# Fitting a nanobody to a bacterial DNA-binding protein

The starting design is a nanobody that sits against helices and loops of its target, a DNA-binding protein from Betaproteobacteria.

Target: MTTDQLAAISKNRPRLSTEELAVLLALRPQSIRKRYCQTGAYFCLRPVKLPNGRLMWPADSLEQLVEEAG

Starting design: EVQLLESGGGLVQPGGSLRLSCAASGFTSGNYLSSWVRQAPGKGPEWVSGIFESIGRPYYARSVEGRFTISRDNSKNTLYLQMNSLRAEDTAVYYCAKLDLDGGGGGGGSFDHRGQGTLVTVSS

A model of the two together, with the target as the first chain:
Amino acid sequence: MTTDQLAAISKNRPRLSTEELAVLLALRPQSIRKRYCQTGAYFCLRPVKLPNGRLMWPADSLEQLVEEAG
Amino acid sequence: EVQLLESGGGLVQPGGSLRLSCAASGFTSGNYLSSWVRQAPGKGPEWVSGIFESIGRPYYARSVEGRFTISRDNSKNTLYLQMNSLRAEDTAVYYCAKLDLDGGGGGGGSFDHRGQGTLVTVSS
Repeated sequence: MTTDQLAAISKNRPRLSTEELAVLLALRPQSIRKRYCQTGAYFCLRPVKLPNGRLMWPADSLEQLVEEAG
Repeated sequence: EVQLLESGGGLVQPGGSLRLSCAASGFTSGNYLSSWVRQAPGKGPEWVSGIFESIGRPYYARSVEGRFTISRDNSKNTLYLQMNSLRAEDTAVYYCAKLDLDGGGGGGGSFDHRGQGTLVTVSS
């Protein structure tokens, strides 16, 4: 119950880098960064900013976007 | 200026089919998320379906999956919703909408546009 649970937690963190999100949406990463700089989000998507400055986006970003755009 | 015009609605019996069209004009080429939203009398808006235009990936609400198909004709800049096996609960005004995924942030969180809608009535 200990080591396997810790490994599962570290493997299943639900996030995407800005580069990974851009690939999924067929965008340039700068398109996402620009809106983030202006509003703190990409439409309905709110990232977590890591101490090293990297942004991590929800793993289900496409599902959130499509439902919110409706 | 940019415009969206829905058409193809009408009166149909349960189990029937309709195809809705959304003609877009004035939009620049780009990467859009296009969607259909419906509003039944006395209810709030309900998202029905969407498609990421650049990757061609469609999504559907659970209530319509397997019965409705979203598609797009890039050469005509037209979005379609093929509705099969229609039910009384599908009665609503149907709207299309487009969101510029590559926009420069000028919109500030507003939806870009939606049309006036097209009425679908499913009744015996």

Numbering is sequential along each chain and follows no antibody scheme. Binder L33, V37, W47, F52, Y59 and F111 cover the target's C-terminal stretch, L62 to G70. Binder N31, L101 and D102 gather around target L27, while binder L99 meets target F43. All structures and binding effects here are model predictions, not experimental findings.

Each trial alters the running best, initially the starting design. Substitutions always refer to binder residues.

## Trial 1: N31G+D102K+F111L

N31 hydrogen-bonds to the backbone of target L25 and A26, D102 hydrogen-bonds to target S31, and F111 contacts target A69 and G70. What is the net effect of N31G+D102K+F111L?

Prediction: A large loss in binding, with no reliable pose. Lost hydrogen bonds may contribute, but the three effects cannot be separated.

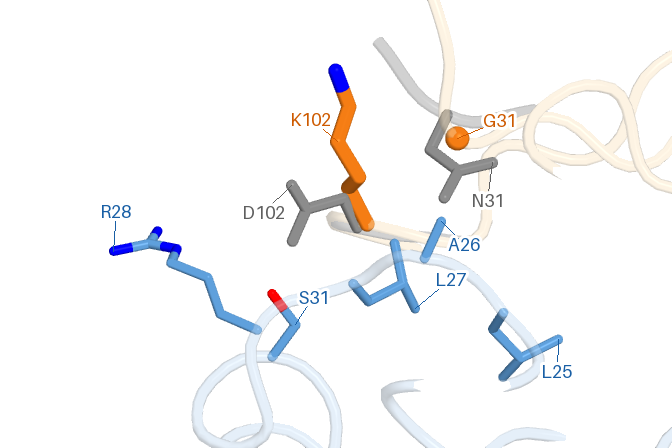
D102K and N31G near target L25 to R28 and S31, with old side chains gray, new ones orange and target residues blue. Dashes in these pictures mark polar contacts in a single prediction; a bond that most other predictions lack is treated as absent in the text.

## Trial 2: L99W

L99, in CDR3, rests against target F43. Does L99W compromise binding?

Prediction: Yes, severely. No dependable complex emerges, perhaps because tryptophan's broad, rigid ring cannot fit here.

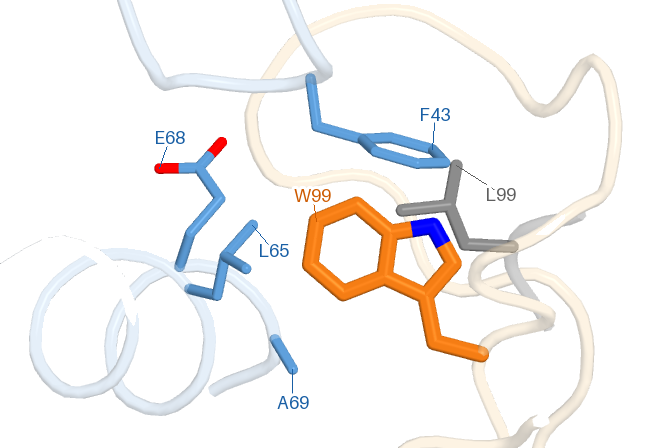
L99W with target F43, L65, E68 and A69.

## Trial 3: R57P

R57, in CDR2, grazes target L62. What is the expected outcome of R57P?

Prediction: Probably diminished binding. The faint contact disappears, and proline may also strain the CDR2 backbone.

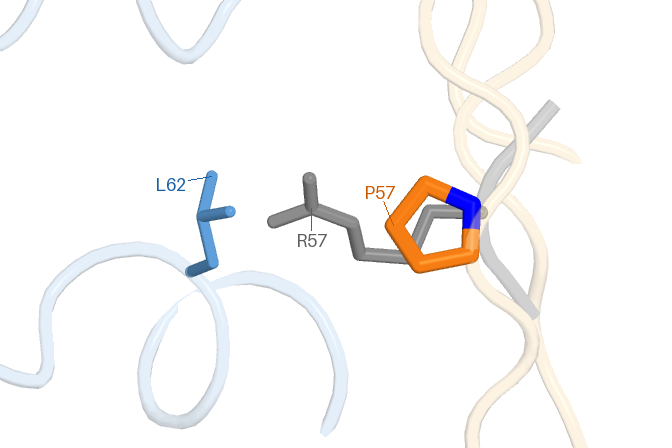
R57P with target L62.

## Trial 4: N31M

Besides its hydrogen bonds to the target backbone, N31 in CDR1 leans on target L27. What is the net effect of N31M?

Prediction: A net loss in binding. Methionine still meets L27 but lacks asparagine's amide, and the hydrogen bonds vanish. A new one from binder S54 to the backbone of target L25 apparently fails to compensate.

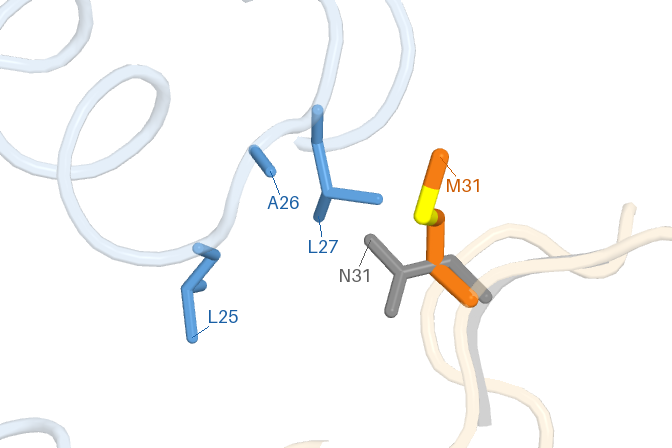
N31M with target L25, A26 and L27.

## Trial 5: L33M

L33, in CDR1, nestles against target L65, V66 and A69. Does L33M compromise binding?

Prediction: Yes, greatly. The binder's placement becomes uncertain. Both side chains are hydrophobic, so this patch may need leucine's branched shape.

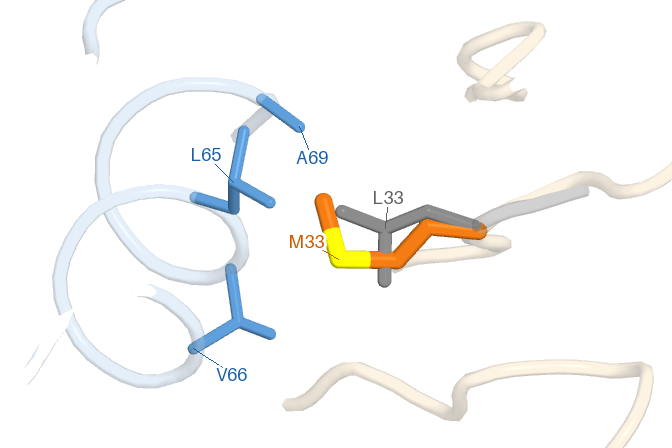
L33M laid onto the earlier pose, with target L65, V66 and A69.

## Trial 6: T28P

T28, in CDR1, makes no lasting target contact. What is the expected outcome of T28P?

Prediction: Probably unchanged binding. Proline also stays clear of the target, which may explain the tolerance. T28 is retained.

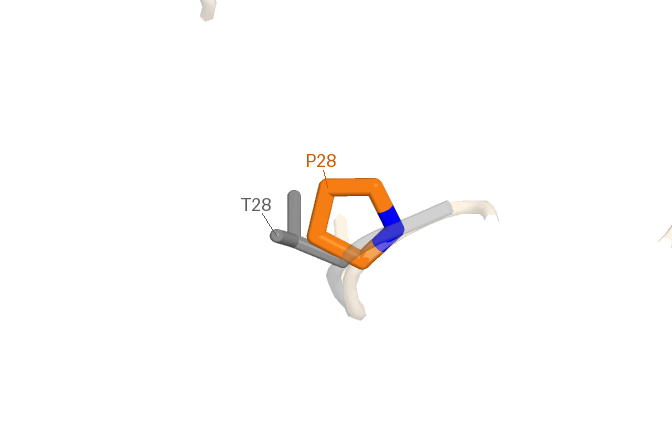
T28P, with no target residue close enough to draw.

## Trial 7: N31L+Y59N+G109W

N31 bonds to the target backbone, Y59 in CDR2 lies against target E63 and V66, and G109 in CDR3 has no steady partner. What is the net effect of N31L+Y59N+G109W?

Prediction: A large loss in binding, leaving no trustworthy pose. The missing amide at 31, the missing ring at 59 or added bulk at 109 could each contribute.

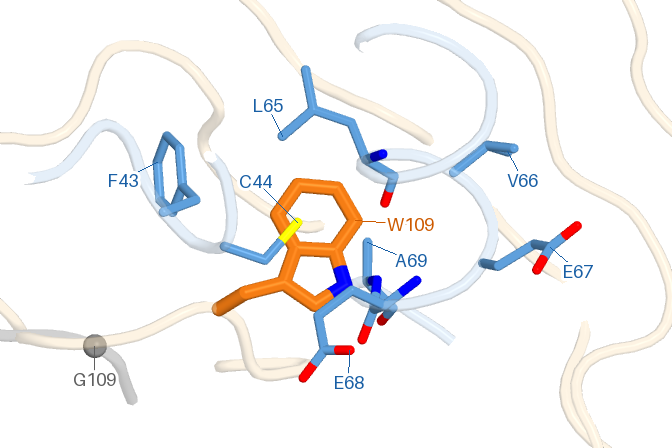
G109W laid onto the earlier pose, with target F43, C44 and L65 to A69.

## Trial 8: P58I

P58, in CDR2, has no consistent contact with the target. Does P58I compromise binding?

Prediction: No, it is an improvement, and P58I joins the running best. Isoleucine makes no steady contact either, so contacts do not explain the gain. Removing proline may let neighbouring residues settle better.

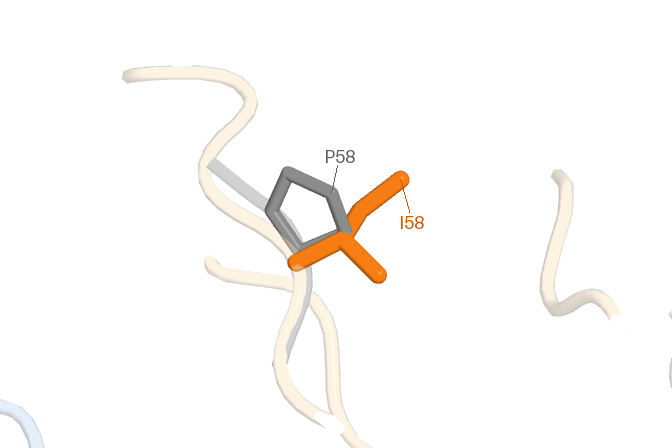
P58I, with no target residue close enough to draw.

## Trial 9: N31W

N31 still bonds to the backbone of target L25 and A26 and touches L27. What is the expected outcome of N31W?

Prediction: Probably much diminished binding. No convincing pose is found. Tryptophan likely cannot reproduce the amide's hydrogen bonds and may crowd the target loop.

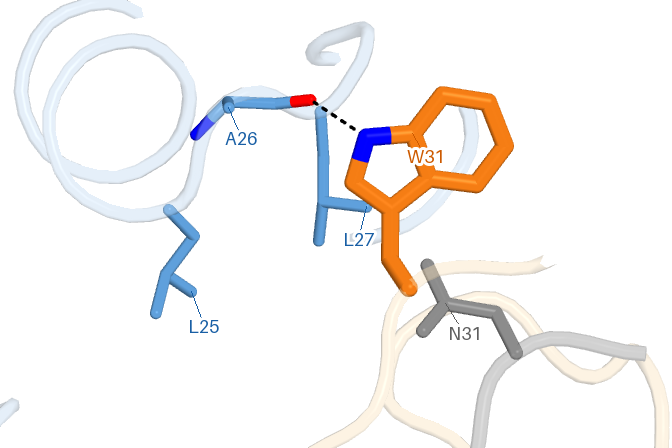
N31W with target L25, A26 and L27.

## Trial 10: L99R

L99 makes a nonpolar contact with target F43. What is the net effect of L99R?

Prediction: A net gain in binding, so L99R is carried forward. Arginine keeps the F43 contact and adds a salt bridge to target E68. Its flexible stem plausibly stands in for leucine while its positive tip reaches the acid.

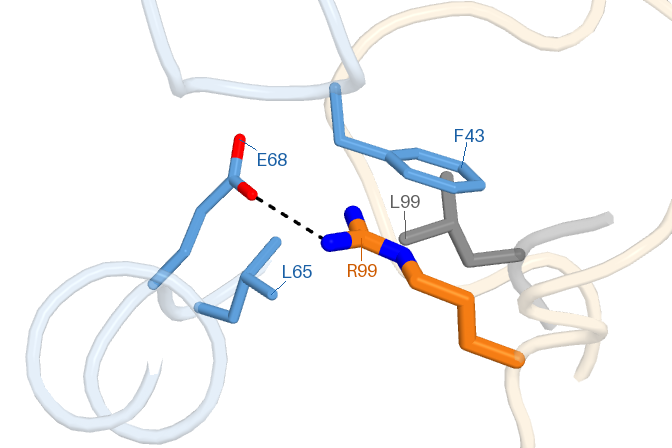
L99R with target F43, L65 and E68.

## Trial 11: R57I

R57 now brushes target A7 and L62. Does R57I compromise binding?

Prediction: No, it roughly matches the running best, which keeps R57. Isoleucine just reaches L62. This suggests that trial 3 reflects a problem with proline more than a need for arginine.

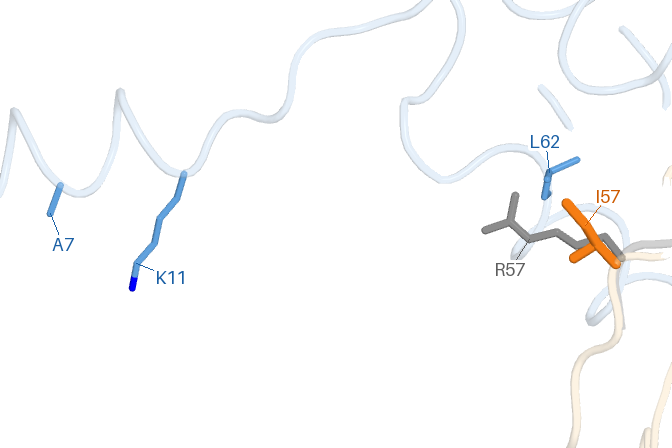
R57I with target A7, K11 and L62.

## Trial 12: G109Y

G109 now lightly touches target E68. What is the expected outcome of G109Y?

Prediction: Probably unchanged binding, so G109 stays. Tyrosine finds no steady partner, and a new contact between binder I55 and target L24 brings no evident net benefit.

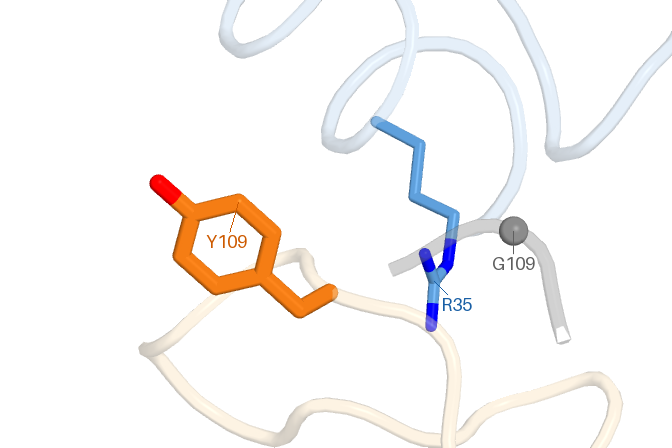
G109Y with target R35, the old binder laid onto the new pose.

## Trial 13: G103D

The backbone of G103, in CDR3, hydrogen-bonds to target R35. What is the net effect of G103D?

Prediction: Essentially no net effect, and G103 remains. Aspartate loses the hydrogen bond and only skims target R35. Attraction between their opposite charges may offset the loss.

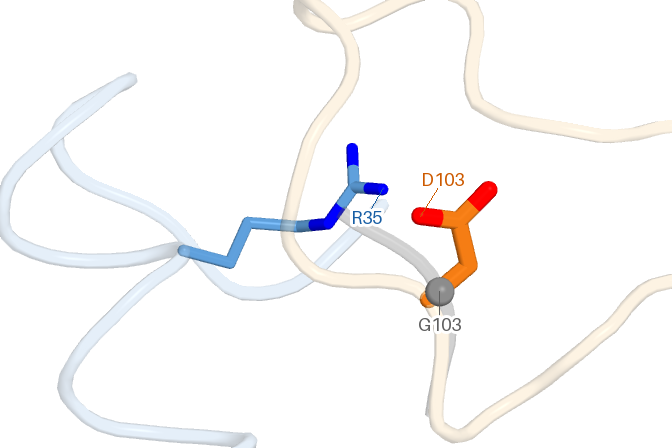
G103D with target R35.

## Trial 14: G108L

G108, in CDR3, makes glancing contact with target F43. Does G108L compromise binding?

Prediction: No, it about matches the running best and is not adopted. Leucine makes no sustained target contact, so its hydrophobic surface probably goes unused.

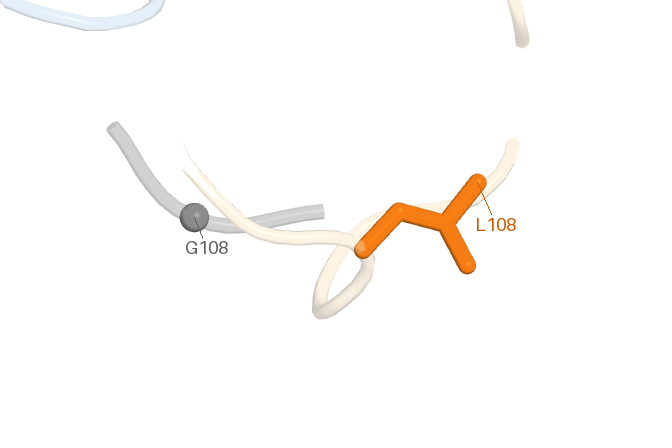
G108L, the old binder laid onto the new pose, with no target residue close enough to draw.

## Trial 15: R57L+R99L+D102L

R57 grazes target A7 and L62, R99 engages target F43 and E68, and D102 meets target L27 and S31. What is the expected outcome of R57L+R99L+D102L?

Prediction: Probably much diminished binding, without a well-defined complex. Leucines can form neither the E68 salt bridge nor the S31 hydrogen bond. Earlier designs dock with L99, which casts suspicion on D102L, though no trial isolates it.

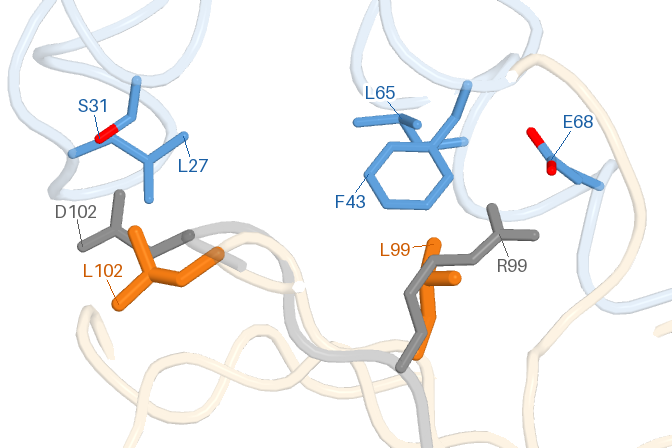
D102L and R99L with target L27, S31, F43, L65 and E68.

## Trial 16: R99E+D100S+G109E

In CDR3, R99 pairs with target E68, G109 brushes that same residue, and D100 skims target R35 and F43. What is the net effect of R99E+D100S+G109E?

Prediction: A large loss in binding. The binder cannot be placed reliably. Two new acids near E68 could turn attraction into repulsion, though each substitution's share is unknown.

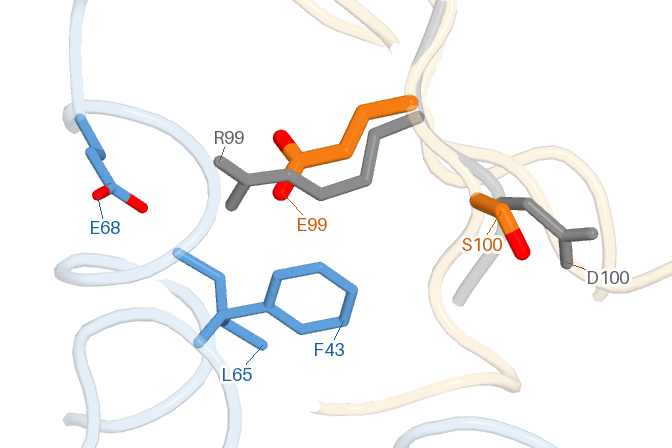
R99E and D100S laid onto the earlier pose, with target F43, L65 and E68.

## Trial 17: Y59F

Y59 lies across target L62, E63 and V66. Does Y59F compromise binding?

Prediction: No, it is about level with the running best, which keeps Y59. Phenylalanine preserves these contacts, suggesting that the ring matters more than the hydroxyl.

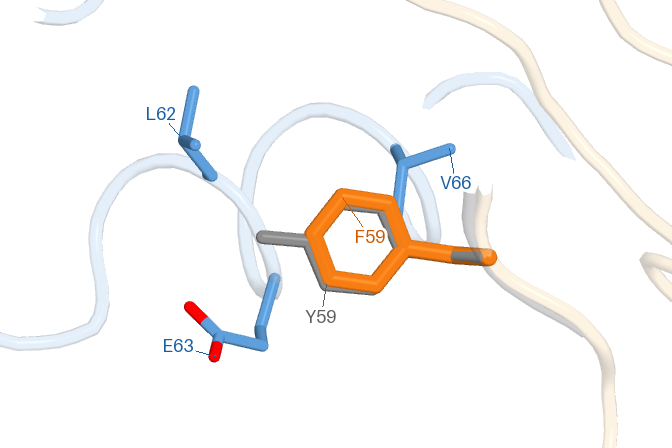
Y59F with target L62, E63 and V66.

## Trial 18: S35R+I55T+D102E

S35 in CDR1 has no steady target contact, I55 in CDR2 grazes target T3, L24 to A26 and L62, and D102 meets target L27 and S31. What is the expected outcome of S35R+I55T+D102E?

Prediction: Probably improved binding, and all three are carried forward. Binder R35 presses against target V66 and hydrogen-bonds to the backbone of V66 and E68. T55 brushes target L24 and A26, while E102 preserves the L27 contact and S31 hydrogen bond. Binder W47 loses its hydrogen bond to V66, and binder F52 its contact there. Arginine may suit the exposed carbonyls at this helix end, but no substitution can take the credit alone.

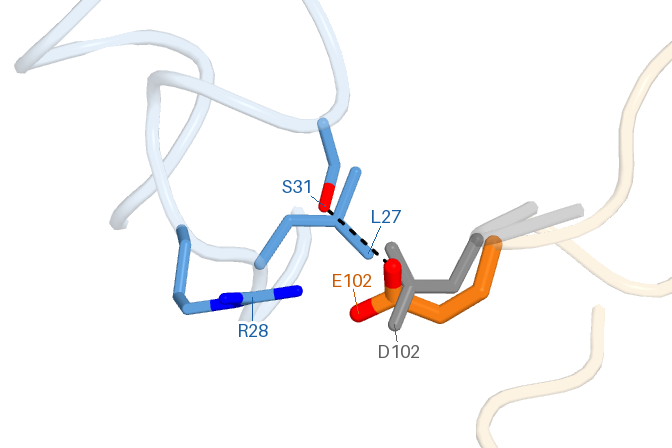
D102E with target L27, R28 and S31.

## What this target wants

The overall best design is S35R+I55T+P58I+L99R+D102E. It has a confidently modelled interface and is predicted to bind far better than the start.

Final design: EVQLLESGGGLVQPGGSLRLSCAASGFTSGNYLSRWVRQAPGKGPEWVSGIFESTGRIYYARSVEGRFTISRDNSKNTLYLQMNSLRAEDTAVYYCAKRDLEGGGGGGGSFDHRGQGTLVTVSS

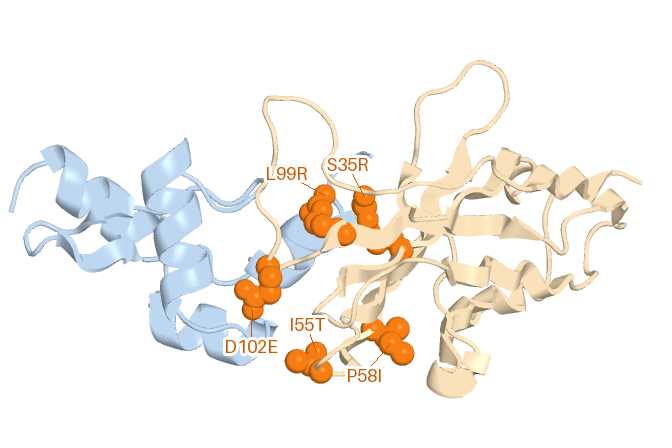
The final complex, target pale blue and binder pale orange, with side chains that differ from the start as orange spheres.

The predictions favor hydrophobic cover over target L62, L65 and V66, supplied by binder L33, W47, F52 and an aromatic ring at 59. Binder R99 and F111 cover target F43.

Around this core they favor well-placed polar groups on the binder: asparagine at 31 for the backbone of target L25 and A26, arginine at 99 for target E68, and an acid at 102 for target S31. Arginine at 35 looks useful, though it is tested only in combination. The backbones of binder L101 and G103 add hydrogen bonds to target Y42 and R35, respectively, and isoleucine is preferred to proline at binder position 58.

The predictions disfavor replacing binder N31, and they disfavor methionine at 33, proline at 57, tryptophan at 99 and, less certainly, acids near target E68. Leucine at 108 or tyrosine at 109 brings no expected gain.